The target is a PKD domain-containing protein from Microbacteriaceae; the sequence shown may be one domain of it.

Target sequence: MTVVTLADIARFRPAPGIQRMEPDGWVVVGLPANIYSIVDTQIVAGELLGQSADVRFTPVAWQWNYGDGTAATLPTRGGTWAALGLREFDATPTSHSYQRAGSYTIRLSIVYRAEYRIAQGPFTPIAGTITLPANELHIIASGAKTVLVDRDCTVAPRGPGC

Starting antibody, heavy and light variable chains, each numbered sequentially from its first residue: VH: QVQLKESGPGLVQPSQTLSLTCTVSGFRLPLYPINWVRQATGRGLEWMGGVQVDGEINYNSALKSRLTITRDTSKSQVFLKMHSLQSEDTATYYCARNGQRRGDWIFGMDAWGQGTTVTVSS VL: DIQMTQSPASLSASLGETVTIECRASEDIYNFLAWYQQKPGKSPQLLIYNANKLHTGVPSRFSGSGSGTQYSLKINSLQSEDVASYFCQHITVDTSTFGGGTKLELK

Here is the predicted structure of the unmutated complex.
């Protein structure tokens, strides 16, 4: 049997992953911002070597560039504070804390492994990985004094200081 | 200051159940995953299992049939039960947390308990 | 499950030497690797996380490198306090596997 390579599946593409964040679009300097992604294992149907085939893409690593000179490769897509059973501004597996006020662009690339099958046969691994970009996030980081408003935050929990 | 402390019996008979408690202070559960790791004398480290922040429990597949890990966040405690002890289970048992730096998670266990030695005597 | 193979199992070196400890994974682990030092009678201590990031308070003579399935811990200019056992670890949020360890002694 011929060994299928990543080049052989070049026409198969998963839907792009999506990154999101809490709070949406803003960050308190010195506090975690929860940056997470929405991405799952996907099966993409197509034609391979003249036959009906499926390629299964599985995310295996998340490469974040935070726009502040730091980057991380992480083993999980993350999740919202609520889904993780955490409080707002708690650190999460994918959170990031900014140390200086400013504007930043957050970039994510997702690393996938691929497997293929012909017709309804078993999936066979393909050597190597594919790295694909997600959307960008454009954010504002503000100083903690501006956002450390006290008990009035019960009305606007998503605002700076809340 | 961050502390983890293991407690439980030092001596157990074969076929009995081991029960250990990890008590933490200086940080909140569930904010950090907590792991159990053991080390037989003169041997390497063996990850046994752990509890994630969302309460999901993961086990070493070789030990899974004999292990139960639970967490009580209100008591700042994580528990280990291991059934059907054998002499090969004689080891020092540690609890350890996955760490954070400047509010960001790291993938490394940055704080460990002092360990508790468990002897399974026949 | 991922297997971690660590070499050598034991190592003797002189003060001031540079030593390297190797760790091999059974499959790509995407830099999800930590290194630990354990002195006799003590708990392990984190040296390196995420393959190459130095943990707070660890001397800069320690460094980590590697990618894919092959990783190394390097100790430049060996000091007497570096006599210990060293362990690599594959670690994610939901699983972990330790290497077999390397015992480092002075000649």
């Amino acid at each position: 049997m011929t060994v299928v390579t990543l080049a052989d599946i070049a026409r198969f593409r998963p839907a792009p992953g999506i990154q999101r964040m809490e709070p949406d679009g803003w960050v308190v300097v010195g506090l975690p911002a929860n940056i997470y992604s929405i991405v799952d294992t996907q099966i993409v149907a197509g034609e391979l070597l003249g036959q009906s085939a499926d390629v299964r893409f599985t995310p295996v690593a998340w490469q974040w560039n935070y726009g502040d000179g730091t980057a991380a490769t992480l083993p999980t897509r993350g999740g919202t504070w609520a889904a993780l059973g955490l409080r707002e501004f708690d650190a999460t597996p994918t959170s990031h804390s900014y140390q200086r006020a400013g504007s930043y662009t957050i970039r994510l690339s997702i690393v996938y492994r691929a497997e293929y099958r012909i017709a309804q046969g078993p999936f066979t691994p393909i050597a190597g990985t594919i790295t694909l970009p997600a959307n960008e996030l454009h954010i504002i980081a503000s100083g903690a004094k501006t956002v450390l408003v006290d008990r009035d935050c019960t009305v606007a929990p998503r605002g700076p200081g809340c | 200051q961050v502390q983890l402390k293991e407690s439980g019996p030092g001596l157990v008979q074969p076929s009995q159940t081991l029960s250990l408690t990890c008590t933490v202070s200086g940080f909140r559960l569930p904010l950090y995953p907590i792991n159990w790791v053991r080390q037989a004398t003169g041997r390497g480290l063996e990850w046994m299992g752990g509890v994630q922040v969302d309460g999901e429990i993961n086990y070493n597949s070789a030990l899974k049939s004999r292990l139960t890990i639970t967490r009580d966040t209100s008591k700042s405690q994580v528990f280990l039960k291991m059934h059907s002890l054998q002499s090969e289970d004689t080891a020092t048992y540690y609890c350890a947390r996955n760490g954070q730096r400047r509010g960001d998670w790291i993938f490394g266990m940055d704080a460990w308990g002092q360990g508790t030695t468990v002897t399974v005597s026949s | 499950d991922i297997q971690m193979t660590q070499s050598p199992a034991s190592l003797s070196a002189s003060l001031g030497e540079t030593v390297t400890i190797e760790c091999r994974a059974s499959e790509d682990i995407y830099n999800f690797l930590a290194w630990y030092q354990q002195k006799p009678g003590k708990s392990p201590q984190l040296l390196i996380y995420n393959a190459n990031k130095l943990h707070t308070g660890v001397p800069s003579r320690f460094s980590g490198s590697g990618s894919g399935t092959q990783y190394s811990l390097k100790i430049n200019s060996l000091q007497s306090e570096d006599v210990a056992s060293y362990f690599c670890q594959h670690i994610t949020v939901d699983t972990s596997t330790f290497g077999g360890g390397t015992k480092l002694e002075l000649k």

The structures and binding effects described here were all computed; none was measured.

## Round 1: light chain position 30

The mutation was light tyrosine 30 to lysine, made in the starting design, which was the first parent sequence. It scored far below that parent, which was kept. Tyr30, in the first light-chain loop, had rested against the target's Val60, Ala61 and Thr129. The model gave no reliable placement for the lysine variant, so its contacts cannot be compared. A likely reason for the drop is that a charged side chain suits this largely nonpolar patch poorly.

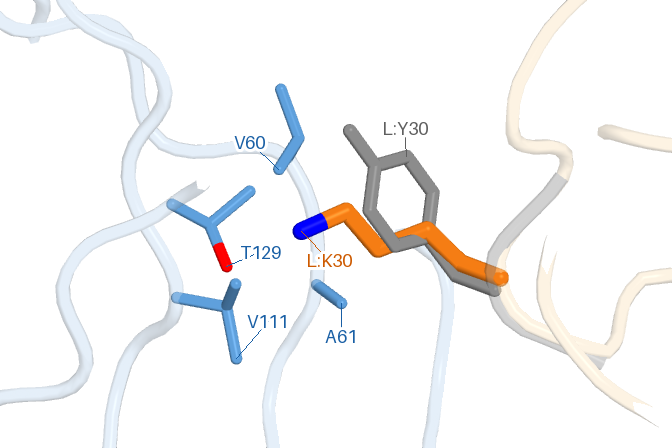
Light tyrosine 30 to lysine, laid onto the parent's pose, with the old side chain in gray, the new one in orange and the target's Val60, Ala61, Val111 and Thr129 in blue. The close-ups each come from a single predicted structure, whose polar contacts are dashed; only those that persist from model to model count as bonds in the text.

## Round 2: heavy chain position 107 and light chain position 32

Two mutations were made together: heavy phenylalanine 107 to tyrosine and light phenylalanine 32 to methionine. The pair was predicted to be tolerated, with no real change, and the parent sequence stayed as it was. Heavy Tyr107 still covered the target's Leu74 and Pro75, and its side chain added a hydrogen bond to the backbone of Pro93. Light Met32 kept Leu74 and Pro75 but gave up Ala61 and Thr73. Perhaps the gain and the loss offset each other; both replacements also remained largely hydrophobic.

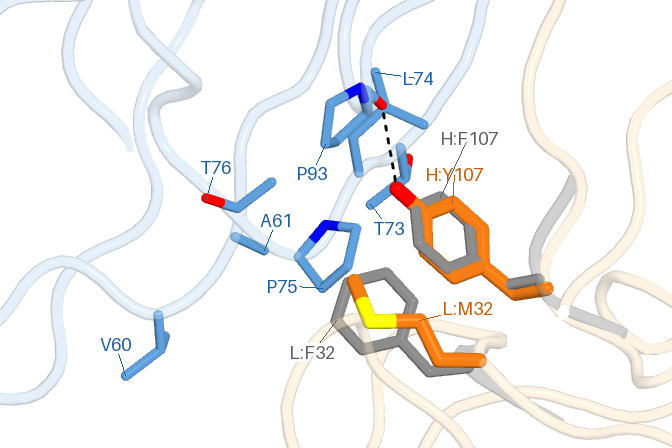
Heavy phenylalanine 107 to tyrosine and light phenylalanine 32 to methionine, with the target's Val60, Ala61, Thr73, Leu74, Pro75, Thr76 and Pro93.

## Round 3: light chain position 92

Light threonine 92 was changed to tryptophan. The mutation was predicted to be severely damaging, and the parent sequence was retained. Thr92, in the third light-chain loop, had made a small contact with the target's Pro75. No dependable pose emerged for the variant, so the new contacts are unknown. Size is the plainest suspect: tryptophan is far bulkier than threonine and may not fit in the space beside Pro75.

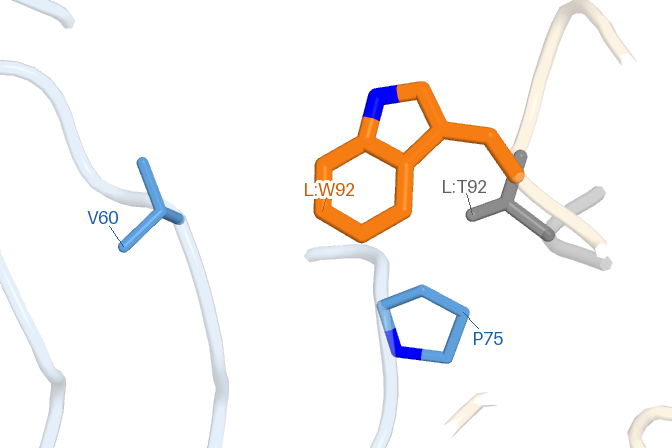
Light threonine 92 to tryptophan, laid onto the parent's pose, with the target's Val60 and Pro75.

## Round 4: heavy chain position 104 and light chain position 32

This round combined heavy aspartate 104 to arginine with light phenylalanine 32 to arginine. Predicted affinity was much lower, and the parent sequence was not replaced. Heavy Asp104 had hydrogen-bonded to the target's His96 and to the backbone of Ser97, while light Phe32 had covered Ala61, Thr73, Leu74 and Pro75. The variant could not be placed with confidence. Putting a charge where light Phe32 met mostly nonpolar residues may have been costly, but this round alone cannot separate the two mutations.

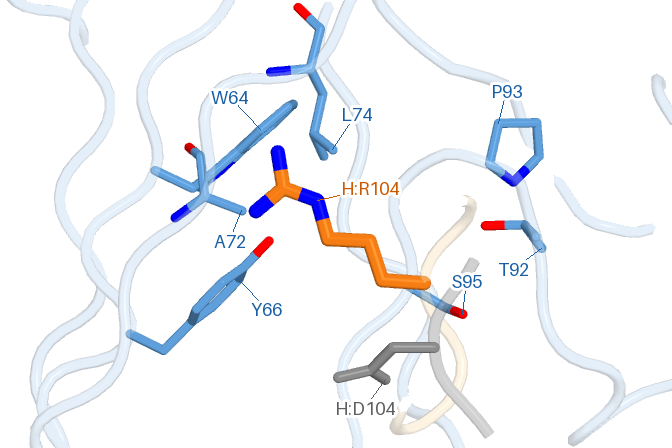
Heavy aspartate 104 to arginine, laid onto the parent's pose, with the target's Trp64, Tyr66, Ala72, Leu74, Thr92, Pro93 and Ser95.

## Round 5: heavy chain position 107

The mutation was heavy phenylalanine 107 to histidine. It made a poorer predicted binder, so the parent sequence carried on. Phe107, in the third heavy-chain loop, had packed against the target's Leu74 and Pro75; the histidine variant had no trustworthy pose to compare. Histidine is aromatic too, but smaller and more polar than phenylalanine, which may make it a weaker partner for leucine and proline. Tyrosine, tolerated here in round 2 alongside a light-chain mutation, keeps the larger ring.

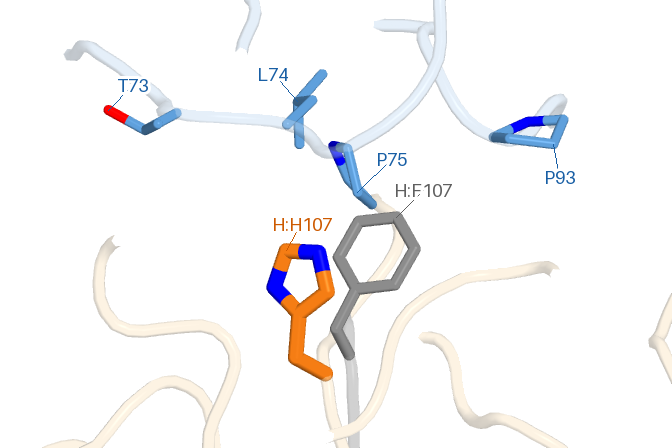
Heavy phenylalanine 107 to histidine, with the target's Thr73, Leu74, Pro75 and Pro93.

## Round 6: light chain position 92

Light threonine 92 was changed to serine. This was predicted to be harmless, scoring level with the parent sequence, which was kept. The contact with the target's Pro75 shrank to a light touch. Serine is slightly smaller than threonine and has a similar polarity, so little was probably at stake. Together with the tryptophan result, this suggests that a small residue is enough at this position.

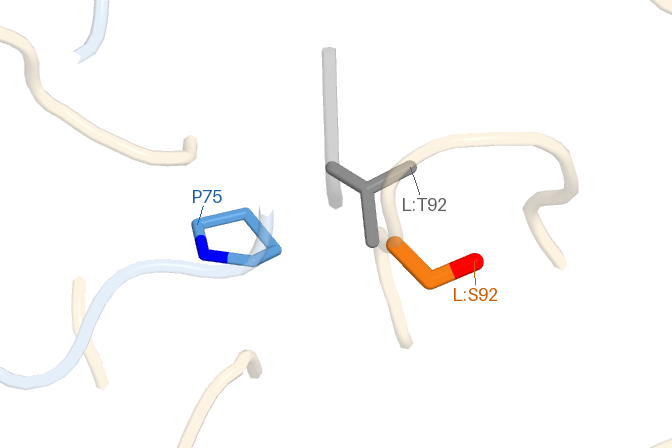
Light threonine 92 to serine, with the target's Pro75.

## Round 7: heavy chain position 104 and light chain position 93

Heavy aspartate 104 to arginine was paired with light valine 93 to glutamate. The double mutant was a better predicted binder and became the new parent sequence. Heavy Arg104 reached the target's Tyr66, Leu74, Pro93, Thr94 and Ser95, with side-chain hydrogen bonds to His96 and to the backbone of Ser95. Light Glu93 hydrogen-bonded to Thr76, which valine's side chain could not do.

There were losses as well: heavy Arg102 no longer made its backbone hydrogen bond to Ser97, and heavy Phe107 let go of Leu74. Arginine's greater length probably helps to explain the wider contact, though the two mutations' shares of the gain are unresolved. Since heavy Arg104 was also present in round 4, light Arg32 becomes the likelier culprit there.

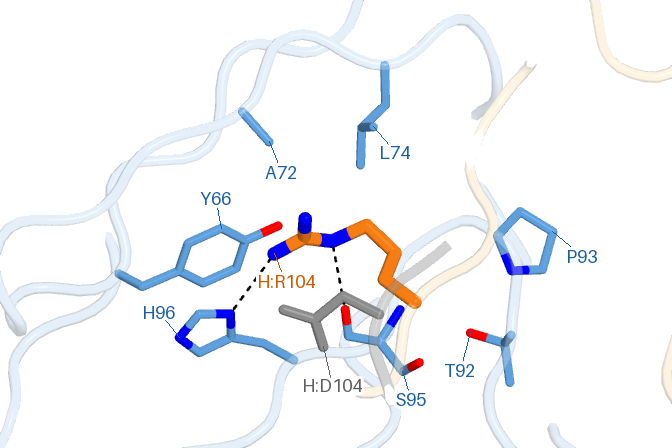
Heavy aspartate 104 to arginine, with the target's Tyr66, Ala72, Leu74, Thr92, Pro93, Ser95 and His96.

## Round 8: heavy chain position 102 and light chain position 32

The mutations were heavy arginine 102 to glutamate and light phenylalanine 32 to threonine. Together they scored far below the parent sequence, which was unchanged. Heavy Arg102 had only grazed the target's Ser97, whereas light Phe32 covered Ala61, Thr73, Leu74 and Pro75. The variant's pose was too uncertain to read. Threonine is smaller and more polar than phenylalanine, so lost hydrophobic cover may have contributed, but the charge reversal at heavy 102 cannot be ruled out.

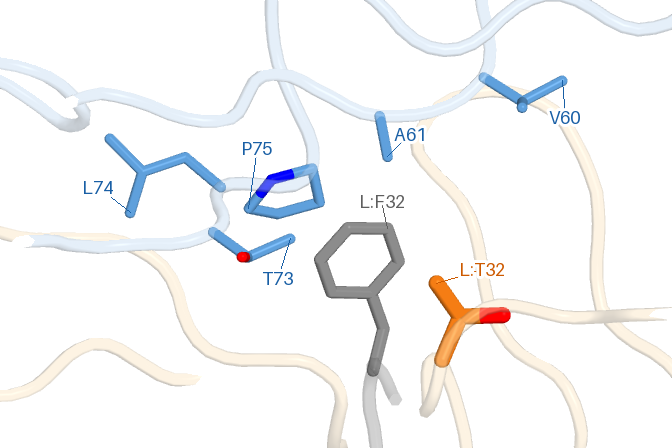
Light phenylalanine 32 to threonine, with the target's Val60, Ala61, Thr73, Leu74 and Pro75.

## Round 9: heavy chain position 54 and light chain position 32

Heavy aspartate 54 to threonine was made with light phenylalanine 32 to tyrosine. The pair was predicted to be highly damaging, and the parent sequence remained in place. Heavy Asp54, in the second heavy-chain loop, had lain against the target's Leu84; light Phe32 had its usual hydrophobic contacts. Again there was no reliable pose. Tyrosine differs from phenylalanine by one polar hydroxyl, which may be unwelcome in that patch, yet the fault could equally lie with heavy Thr54.

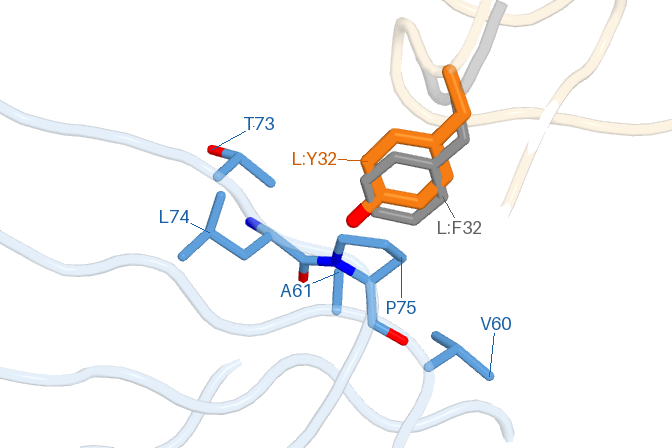
Light phenylalanine 32 to tyrosine, with the target's Val60, Ala61, Thr73, Leu74 and Pro75.

## Round 10: position 30 in both chains

Heavy proline 30 was changed to alanine and light tyrosine 30 to isoleucine. The combination was predicted to be advantageous, and both mutations passed into the new parent sequence. Light Tyr30 had by now been touching only the target's Val60; Ile30 covered both Val60 and Ala61. Nearby, light Asp28 gained a hydrogen bond from its backbone to Arg113. Heavy residue 30 brushed Leu86 before and after. Isoleucine's nonpolar side chain plausibly suits valine and alanine, though heavy Ala30 may also have contributed.

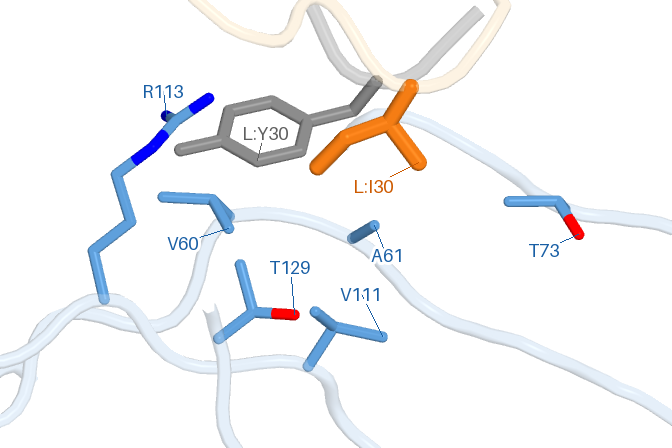
Light tyrosine 30 to isoleucine, with the target's Val60, Ala61, Thr73, Val111, Arg113 and Thr129.

## Round 11: heavy chain position 53

The mutation was heavy valine 53 to isoleucine. Predicted affinity was far lower, and the parent sequence held. Both side chains packed against the target's Leu86, so the direct contact does not account for the result. One recorded loss was the hydrogen bond from the heavy Trp105 side chain to the backbone of Ala91. Isoleucine is only slightly larger than valine; a tight fit might explain the penalty, but the contacts do not show it.

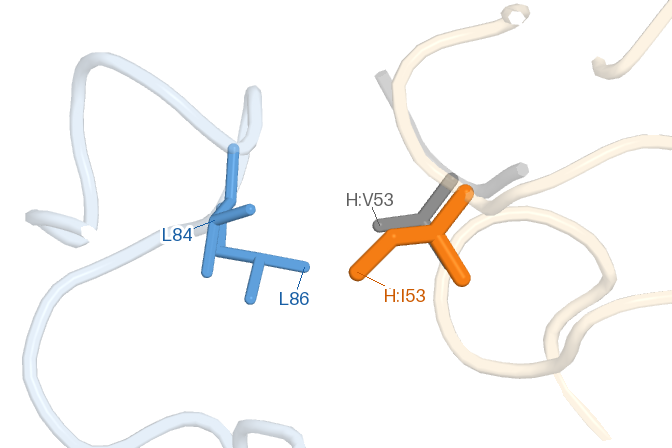
Heavy valine 53 to isoleucine, with the target's Leu84 and Leu86.

## Round 12: heavy chain position 31

Heavy leucine 31 was changed to asparagine. The variant scored above the parent sequence and took its place. Leu31, in the first heavy-chain loop, had packed on the target's Asp90; Asn31 only skimmed Leu86 and Asp90. Heavy Arg28 meanwhile regained contact with Arg87, a neighbor of like charge. Fewer contacts at position 31 thus came with a better prediction, perhaps because a polar side chain sits more comfortably than leucine beside a charged aspartate.

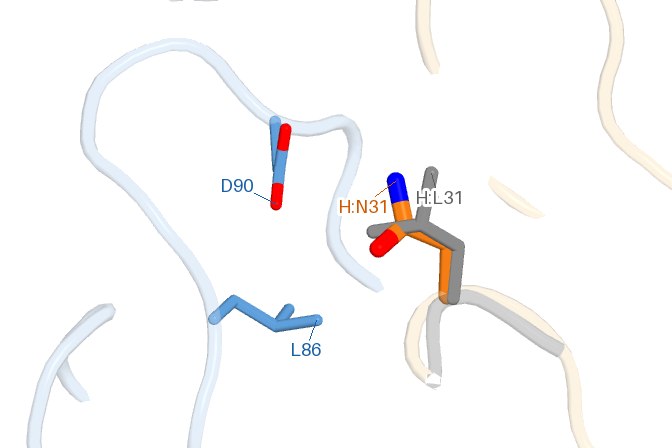
Heavy leucine 31 to asparagine, with the target's Leu86 and Asp90.

## Round 13: heavy chain positions 33 and 53

Heavy proline 33 to alanine was combined with heavy valine 53 to isoleucine. The result was a much poorer predicted binder, and the parent sequence was kept. Residue 33 had no lasting contact with the target in either form, and residue 53 packed on Leu84 and Leu86 in both. Heavy Arg28 even gained a salt bridge with Asp90. The contacts leave the drop unexplained, although it agrees with the earlier result for Ile53 alone.

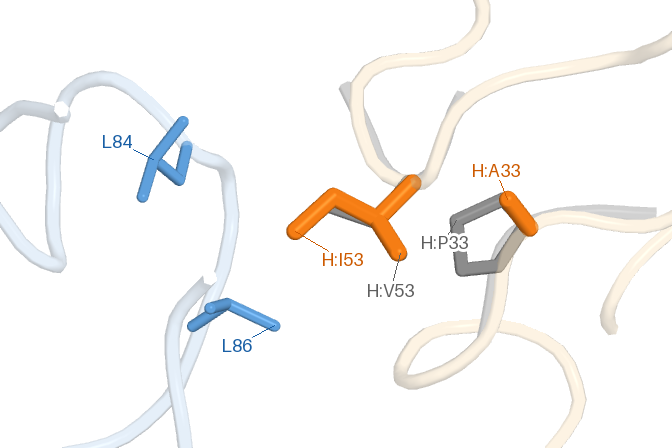
Heavy proline 33 to alanine and heavy valine 53 to isoleucine, with the target's Leu84 and Leu86.

## Round 14: heavy chain positions 53 and 101

Heavy valine 53 to isoleucine was made with heavy arginine 101 to glutamate. The pair was predicted to be harmful, leaving the parent sequence in place. Ile53 added contact with the target's Pro93, and heavy Arg28 again formed a salt bridge with Asp90. Against that, heavy Gly103 lost its backbone hydrogen bond to Ser95, and heavy Arg104 lost both its packing on Leu74 and its hydrogen bond to the backbone of Ser95. This weakening around Arg104 probably matters, but either mutation could have caused it; residue 101 itself made no steady contact.

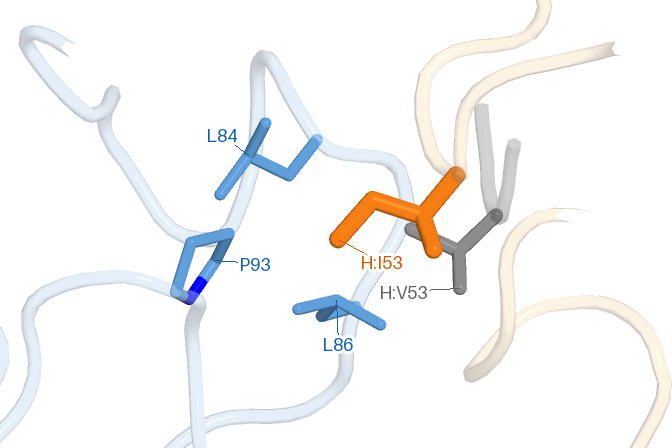
Heavy valine 53 to isoleucine, with the target's Leu84, Leu86 and Pro93.

## Round 15: light chain position 53

Light lysine 53 was changed to threonine. It was predicted to be neutral, and the parent sequence was not altered. Position 53, in the second light-chain loop, had no steady contact with the target as either residue. That distance probably explains why exchanging a long charged side chain for a short uncharged one made so little difference.

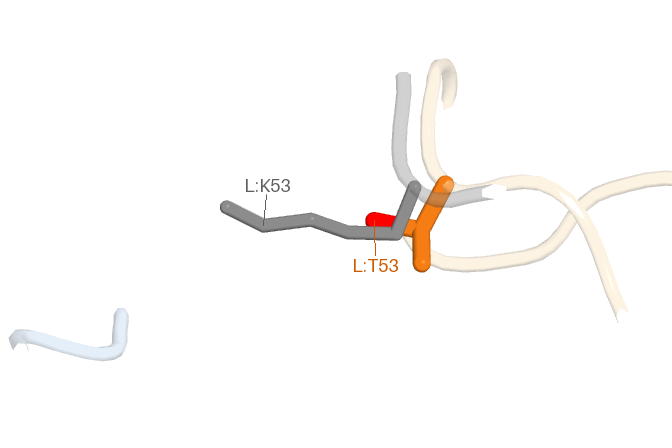
Light lysine 53 to threonine, with no target residue close enough to be drawn.

## What this target wants from a binder

The best design overall was the parent sequence established in round 12. It carries heavy alanine 30, asparagine 31 and arginine 104, and light isoleucine 30 and glutamate 93. Its predicted affinity is far higher than that of the starting antibody.

Final design, heavy and light chains: VH: QVQLKESGPGLVQPSQTLSLTCTVSGFRLANYPINWVRQATGRGLEWMGGVQVDGEINYNSALKSRLTITRDTSKSQVFLKMHSLQSEDTATYYCARNGQRRGRWIFGMDAWGQGTTVTVSS VL: DIQMTQSPASLSASLGETVTIECRASEDIINFLAWYQQKPGKSPQLLIYNANKLHTGVPSRFSGSGSGTQYSLKINSLQSEDVASYFCQHITEDTSTFGGGTKLELK

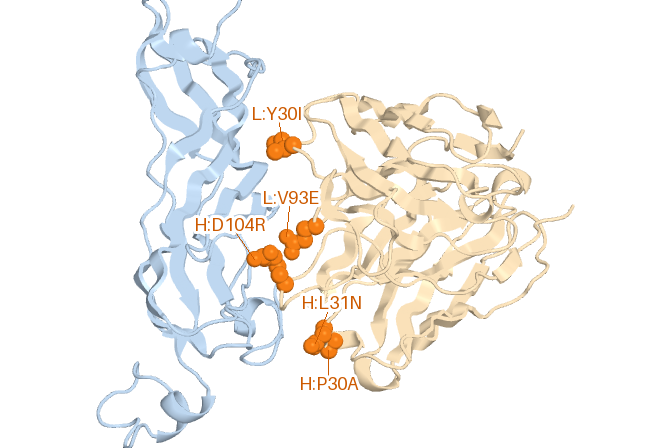
The whole final complex, with the target in pale blue, the binder in pale orange and the side chains that differ from the start as orange spheres.

The predictions favor a hydrophobic light-chain surface against the target's Val60, Ala61, Leu74 and Pro75. At light 30, isoleucine looks suitable and lysine does not. At light 32, phenylalanine is the safest choice and methionine was tolerated; arginine, threonine and tyrosine all appeared in poor designs, though always with a second mutation. Light 92 should stay small, as threonine or serine, and tryptophan should be avoided.

On the heavy chain, position 107 favors a large aromatic residue: phenylalanine, or possibly tyrosine, rather than histidine. Arginine at 104 is the most richly connected side chain, spanning Tyr66, Leu74 and the loop from Pro93 to His96. Glutamate at light 93 adds a hydrogen bond to Thr76. These two arrived together, so their separate values remain uncertain. Heavy Trp105, never mutated, holds Ala91, Thr92 and Pro93 and is sensibly left alone.

Near Asp90, polar asparagine at heavy 31 was preferred to leucine. Valine should stay at heavy 53, since every design with isoleucine there did worse, for reasons the contacts do not make clear. Nor is an added contact a guarantee: the salt bridge between heavy Arg28 and Asp90 appeared in two designs that were still predicted to bind less well.